A nanobody against a bacterial integrase SAM-like domain protein

A surface built mostly of loops asks a binder to cover exposed hydrocarbon without leaving nearby polar groups stripped of water and unpaired. The site studied here, on a bacterial integrase SAM-like N-terminal domain-containing protein, posed that problem with a mixture of aromatic, aliphatic and charged residues. All structures and binding effects below were predicted by models, and none is an experimental finding.

The target sequence, possibly one domain of the protein, was: MNNLTDREINEAKKRTKYIYPDNISHEHNDCIKIAYEWLDAQKKNKSQTTKRFMLKHYIQEWSGKYISTSDVEVAATLHPEINGQYPFYNISSRLTEPSVSRLENIGEPEHSNTNRNKHKSEIYKLHE

The starting nanobody was: QVQLQESGGGLVQAGGSLRLSCAASGRTGLIAANGWYRQAPGKERELVATIFYNGATKYADSVRGRFTIARDNAKNTVYLQMNSLNPEDTAVYYCNANTLDPEDDDLYEYWGQGTQVTVSS

Predicted structure:
Amino acid sequence: MNNLTDREINEAKKRTKYIYPDNISHEHNDCIKIAYEWLDAQKKNKSQTTKRFMLKHYIQEWSGKYISTSDVEVAATLHPEINGQYPFYNISSRLTEPSVSRLENIGEPEHSNTNRNKHKSEIYKLHE
Amino acid sequence: QVQLQESGGGLVQAGGSLRLSCAASGRTGLIAANGWYRQAPGKERELVATIFYNGATKYADSVRGRFTIARDNAKNTVYLQMNSLNPEDTAVYYCNANTLDPEDDDLYEYWGQGTQVTVSS
Repeated sequence: MNNLTDREINEAKKRTKYIYPDNISHEHNDCIKIAYEWLDAQKKNKSQTTKRFMLKHYIQEWSGKYISTSDVEVAATLHPEINGQYPFYNISSRLTEPSVSRLENIGEPEHSNTNRNKHKSEIYKLHE
Repeated sequence: QVQLQESGGGLVQAGGSLRLSCAASGRTGLIAANGWYRQAPGKERELVATIFYNGATKYADSVRGRFTIARDNAKNTVYLQMNSLNPEDTAVYYCNANTLDPEDDDLYEYWGQGTQVTVSS
């Protein structure tokens, strides 16, 4: 279990090369923790994928929480096995559906929506 | 909207070289990746090379070491240098761009019209 601290997250924000440097958006560090857990569940490849994933949308639907592009970028910066730049990371095109148990120790980000009703397991080829 | 214009295709002898160009115009926004794809008659289109916004590159195994993708940001142009060509490289070559829209965080894909490359024995 990865217990990212606020200090680690806030330091990662400083070294993140945001794809939209003039439009950085972080609502709560728990959003970054959620994105981290989704990314951690994925198999890592040697090189960036060329597959066009709706990356932040997949994470939002899985978790039921709002997740920004900036949140995903910091989470990717924190992960020791992830390379690349949003939305093209070195994750397998055979996506792994993360267990919802990964969310049990992450607090509630400020809202709040029920995007889990839009979650579609069929986009995943593997399941935890 | 983005428009992509390919040039540089043609007929070349085996062992020769060609350089393809792809100029982007219009409201390009952020181009997260540029790519070259090819399609030979009767075959599916396949990825040849990609260059990402951060400068990383990716190549199909069949062209690794022979082809080089590069980007000139000042001209908004992507190049494919093709060396040591063989007849199996004969195909229509398409350039591609994937753009990110900061307003909706969606990825939009654009294609050129294609340029013919023919490699004779």

Residues are numbered sequentially along each chain, without an antibody numbering scheme. Each variant was made from the best design so far, called the parent, and compared with it.

1. D106Y, in the binder's CDR3, outperformed the starting design in silico. Asp106 had hydrogen-bonded to the target's His57, whereas the tyrosine packed against both His57 and Met54. Binder Leu107 also reached Met54, and the backbone of binder Asp104 bonded to His57. A ring probably covered this patch better than a small carboxylate could. The variant became the parent.

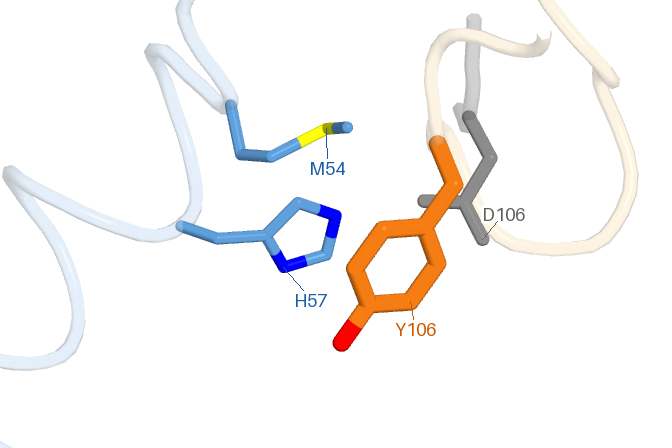
D106Y beside Met54 and His57, with the old side chain gray, the new one orange and target residues blue. Throughout, dashed lines are the polar contacts of just the one model drawn; the text goes by what most predictions agree on, which may be fewer bonds.

2. T28S, in CDR1, left predicted binding essentially unchanged. Neither threonine nor serine touched the target consistently, so the missing methyl group presumably mattered little. The parent was kept.

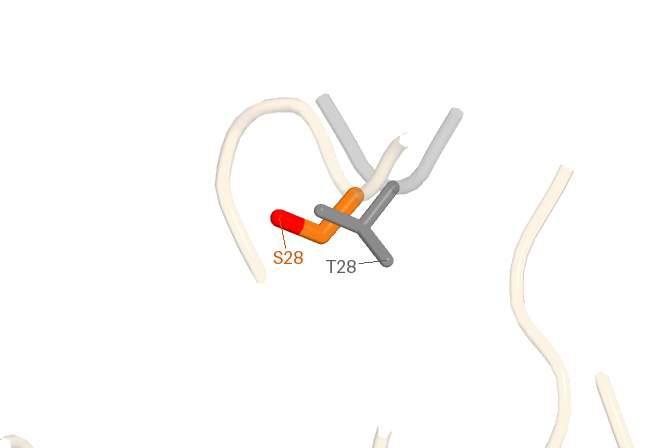
T28S, with no target residue near enough to be drawn.

3. Y53F in CDR2, combined with L100F in CDR3, scored far below the parent. Without its hydroxyl, binder residue 53 kept the target's Gln85 but lost Ile19. Phe100 also lost Ile19, although it retained the target's Tyr20 and Tyr86 and made a backbone hydrogen bond to Tyr20. Uncovering Ile19 may have been costly, but the edits were not tested separately. Both were dropped.

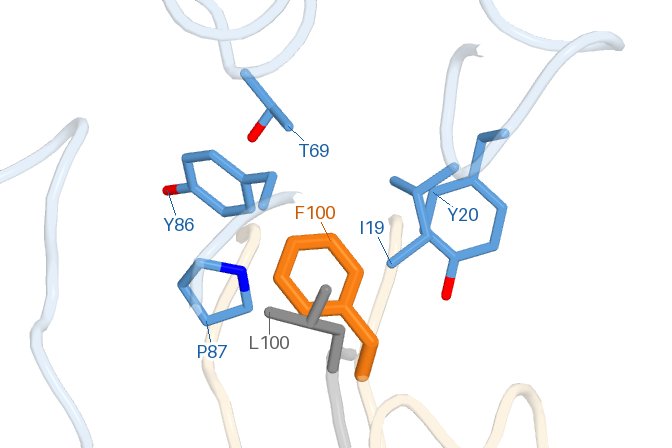
L100F among the target's Ile19, Tyr20, Tyr86 and Pro87.

4. With L30T in CDR1 and L107T in CDR3, predicted binding was much weaker. Thr30 still met the target's Ile19 and Tyr20. Leu107 had lain against the target's Arg52, Met54, Pro87 and Phe88, but threonine reached only Arg52 and lost the backbone hydrogen bond to it. Binder Asn98 also let go of Arg52. These losses suggested that threonine was too short at 107, though L30T may have contributed. Neither edit was kept.

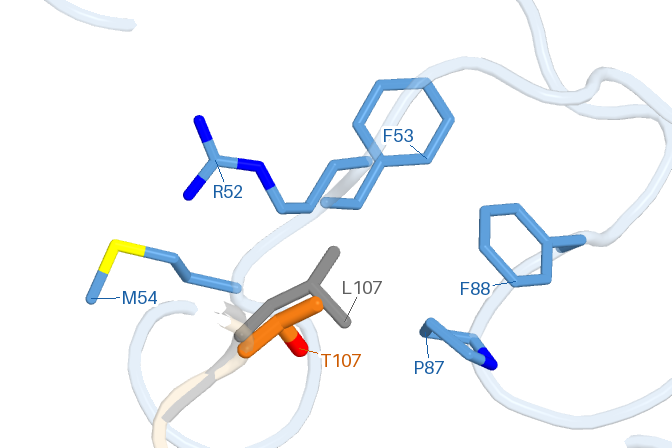
L107T near the target's Arg52, Met54, Pro87 and Phe88.

5. The pair A33V in CDR1 and D101Y in CDR3 underperformed severely in silico. In the parent, Ala33 rested on the target's Phe88, while Asp101 only grazed the target's Tyr20. The variant could not be placed on the target reliably, leaving no new contacts to interpret. Crowding at Phe88 was plausible but unproven, and both edits were discarded.

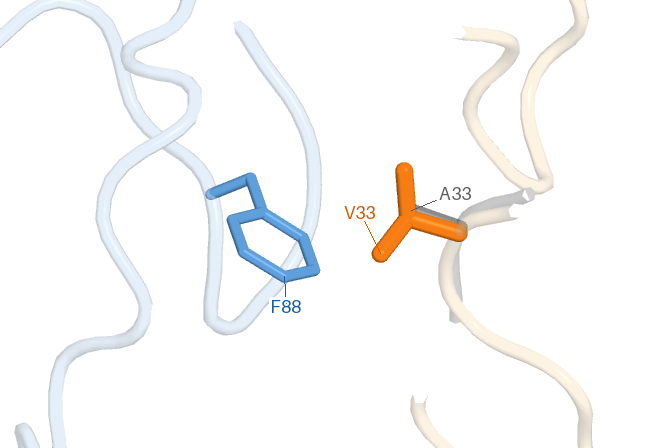
A33V beside the target's Phe88.

6. A33F alone was predicted to bind far worse and was rejected. Again no dependable bound arrangement emerged. This time a single edit was responsible, suggesting that the space against the target's Phe88 accommodated a methyl group but not a benzyl group.

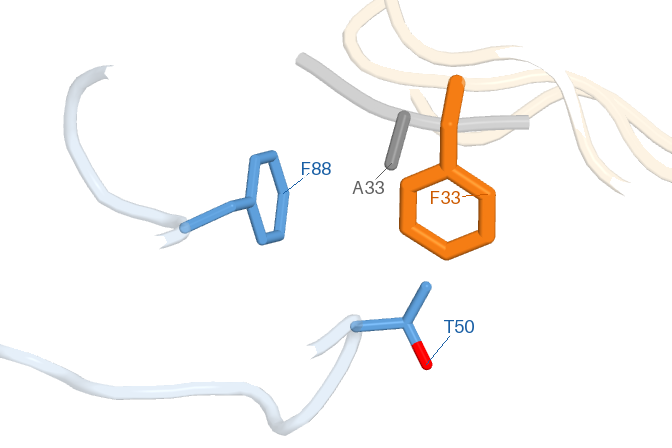
A33F near the target's Thr50 and Phe88.

7. A32M, in CDR1, scored level with the parent. Methionine kept the alanine's contact with the target's Phe88 and extended to Pro87, while binder Tyr53 slipped off the target's Ile19. Position 32 apparently had more room than its neighbour, but filling it brought no net gain, so alanine stayed.

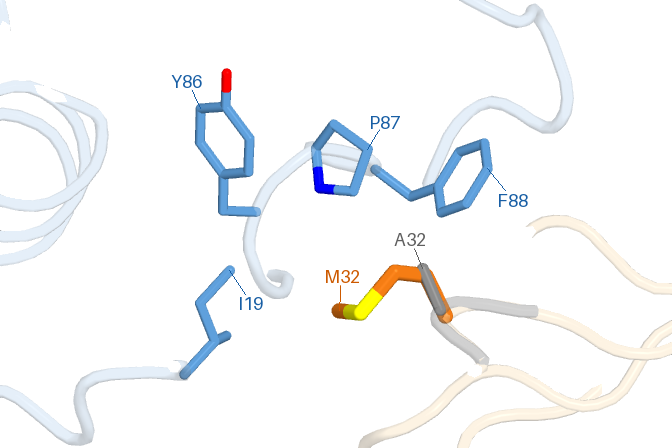
A32M beside the target's Pro87 and Phe88.

8. K58H, in CDR2, made predicted binding much weaker. Lysine had donated a hydrogen bond to the backbone of the target's Gln48. Histidine lay against the target's Thr50 instead, and binder Leu107 lost the target's Met54. The rigid ring may have fitted poorly here, although the contacts did not fully account for so large a penalty. Lysine was retained.

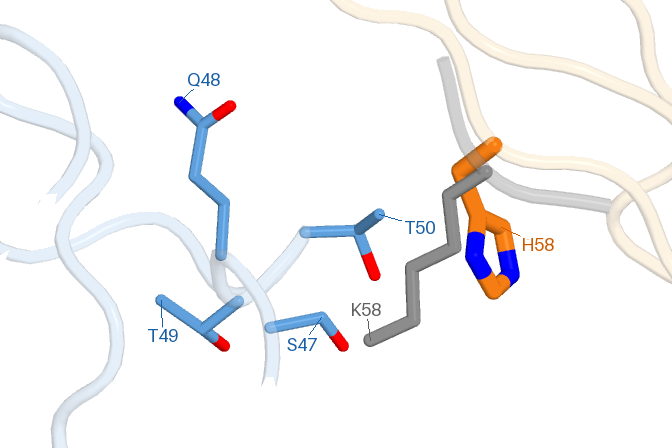
K58H alongside the target loop from Ser47 to Thr50.

9. D101R and P102R, adjacent in CDR3, together scored above the parent. Arg101, like the aspartate, hardly touched the target's Tyr20. Arg102 preserved the proline's packing on Tyr20, added a backbone hydrogen bond to it, and formed a salt bridge with the target's Asp22. Binder Glu109 paired with the target's Arg52, which lost its hydrogen bonds to binder Asn98 and Leu107. Better charge complementarity was a likely explanation, though neither edit was isolated. Both entered the new parent.

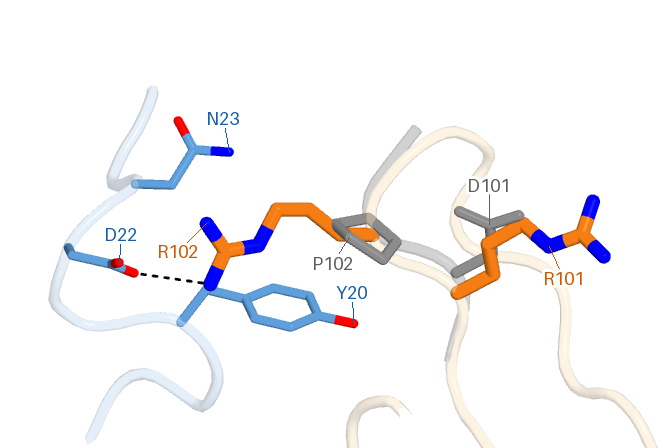
P102R and D101R near the target's Tyr20, Asp22 and Asn23.

10. L30S underperformed the parent in silico. Leucine had packed on the target's Ile19 and Tyr20, which serine scarcely reached, and binder Tyr53 lost Ile19 as well. Hydrogen bonds gained elsewhere evidently did not make up for the lost nonpolar cover. Leucine remained.

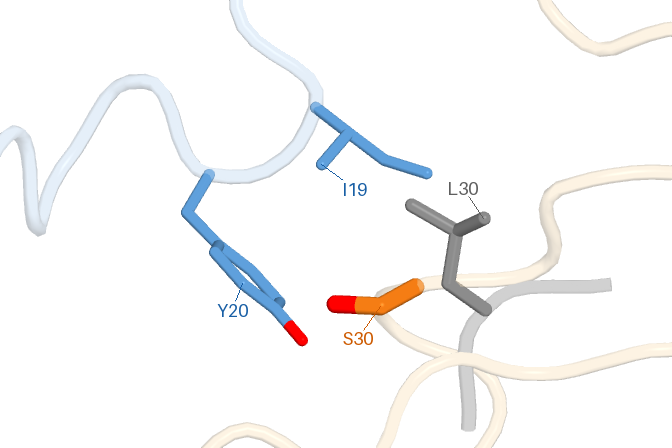
L30S facing the target's Ile19 and Tyr20.

11. Predicted binding was stronger with D105W, in CDR3. The aspartate had touched the target's Lys56 and hydrogen-bonded to its Thr69. Tryptophan gave up that bond but packed on both residues and on the target's Tyr20. Binder Asn98 and Leu107 regained their hydrogen bonds to the target's Arg52, and binder Asn54 gained one to the target's Gln48. The broad indole probably helped by bridging the loop and helical parts of the site. This variant became the parent.

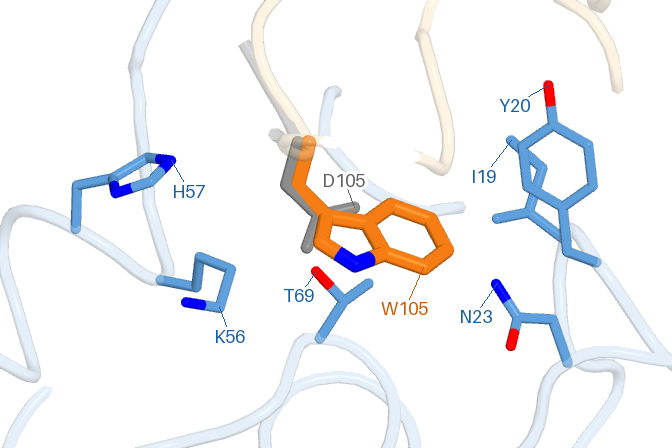
D105W among the target's Tyr20, Lys56 and Thr69.

12. K58L was predicted to bind about as well as the parent and was not adopted. Leucine only brushed the target's Ser47 and Gln48, and the lysine's hydrogen bond disappeared. That bond therefore seemed dispensable, and the earlier histidine penalty more likely reflected the ring itself.

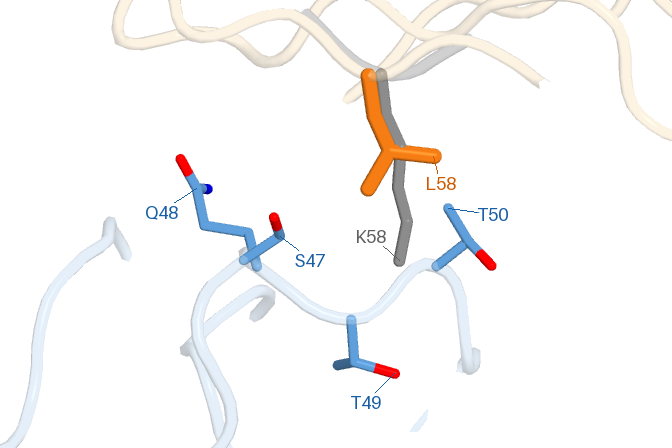
K58L near the target's Ser47 and Gln48.

13. F52V, in CDR2, scored far below the parent. The phenylalanine had spanned the target's Gln48, Thr49, Thr50 and Phe88, of which valine kept only Thr50 and Phe88. Binder Leu107 lost Phe88, and binder Lys58 and Asn98 lost their hydrogen bonds, although new ones formed elsewhere. The ring appeared to support the surrounding interface as well as its own contacts, and it was kept.

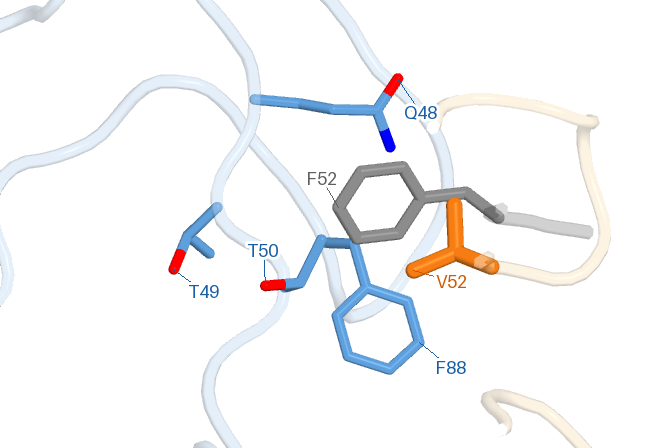
F52V beside the target's Gln48, Thr49, Thr50 and Phe88.

14. A32V made no appreciable difference to predicted binding. Valine touched the target's Ile19 and Pro87 in addition to Phe88. As with methionine, extra contact brought no advantage, and the parent stood.

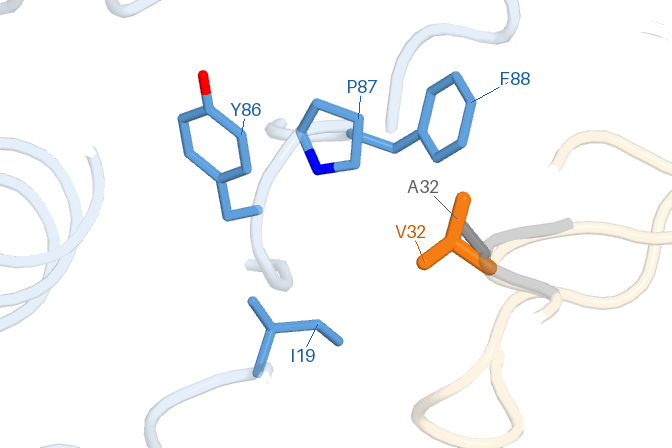
A32V among the target's Ile19, Pro87 and Phe88.

15. The variant carrying L30N and R102Y was predicted to bind worse. Asn30 held the target's Tyr20 but lost Ile19. Tyr102 packed on the target's Tyr20 and Asn23 but could not replace the salt bridge to Asp22. Either loss could have explained the decline, and neither edit was carried forward.

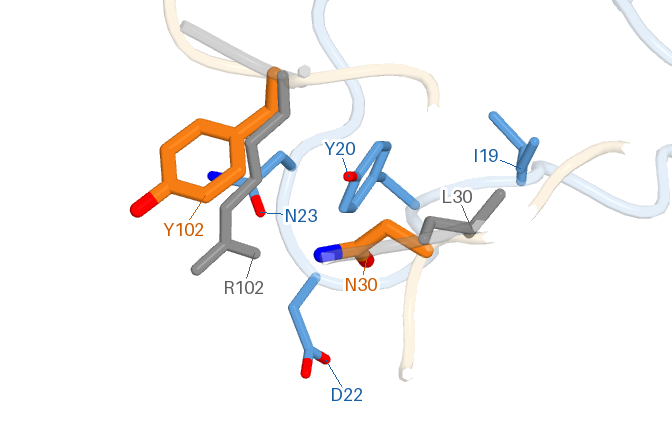
R102Y and L30N near the target's Ile19, Tyr20, Asp22 and Asn23.

16. L30F, together with A56S in CDR2, scored below the parent. Phe30 kept the target's Ile19 and Tyr20, reached Gln85 and made a backbone hydrogen bond to Tyr20. Ser56 hydrogen-bonded to the target's Gln48, which alanine had only grazed. However, binder Tyr53 and Leu100 lost Ile19, and binder Asn54 lost Gln85. The larger ring may have displaced its neighbours, though the serine's share was unknown. Both edits were dropped.

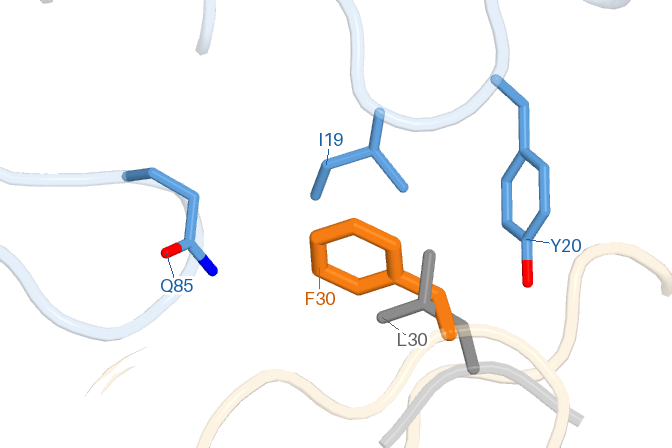
L30F against the target's Ile19, Tyr20 and Gln85.

17. N98S, in CDR3, performed on a par with the parent in silico. Serine kept the hydrogen bond to the target's Arg52 without the asparagine's packing, while binder Leu107 lost its backbone bond to that arginine. Either small polar residue seemed adequate, and the parent was unchanged.

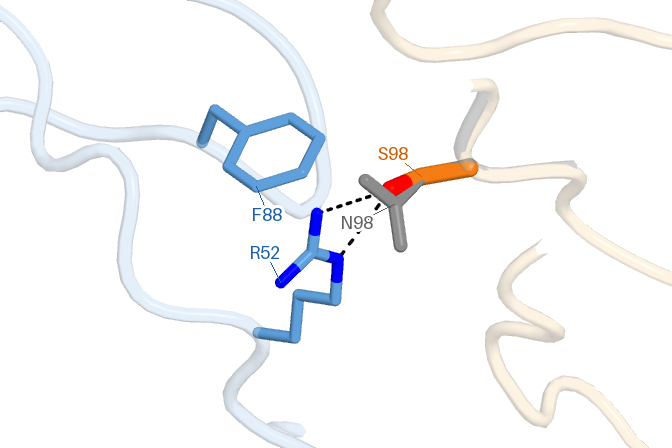
N98S near the target's Arg52 and Phe88.

The best design was variant 11, which carried D101R, P102R, D105W and D106Y, all in CDR3. It was predicted to bind far better than the starting nanobody, and its interface was modelled with confidence.

Its sequence was: QVQLQESGGGLVQAGGSLRLSCAASGRTGLIAANGWYRQAPGKERELVATIFYNGATKYADSVRGRFTIARDNAKNTVYLQMNSLNPEDTAVYYCNANTLRREDWYLYEYWGQGTQVTVSS

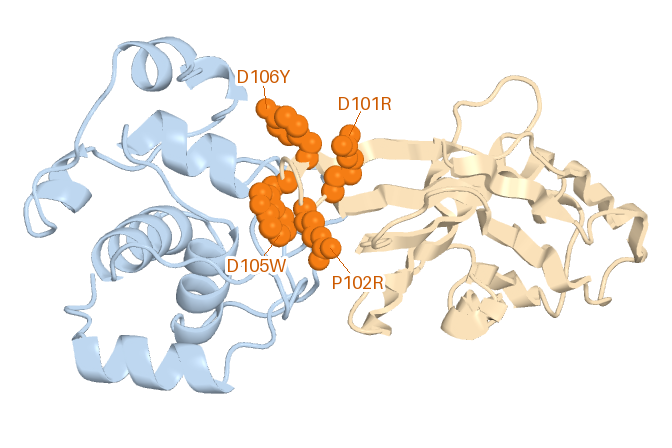
The final complex, with the target pale blue, the binder pale orange and side chains that differ from the start as orange spheres.

The predictions favored broad aromatic side chains at three binder positions: Phe52 between the target's Gln48–Thr50 loop and Phe88, Trp105 across its Tyr20, Lys56 and Thr69, and Tyr106 on its Met54 and His57. They favored leucine at 30, over the target's Ile19 and Tyr20, and alanine at 33, against its Phe88. On the evidence of paired edits only, they also supported Tyr53 and Leu100 beside the target's Ile19, Leu107 between its Arg52, Met54, Pro87 and Phe88, and arginines at 101 and 102, the latter pairing with its Asp22.

Binder positions 28, 32 and 98 tolerated the substitutions tried, and 58 accepted leucine. The models argued against bulk at 33, histidine at 58, a small side chain at 52 and polar residues at 30. Added contacts alone did not ensure stronger predicted binding, particularly when neighbouring residues lost theirs.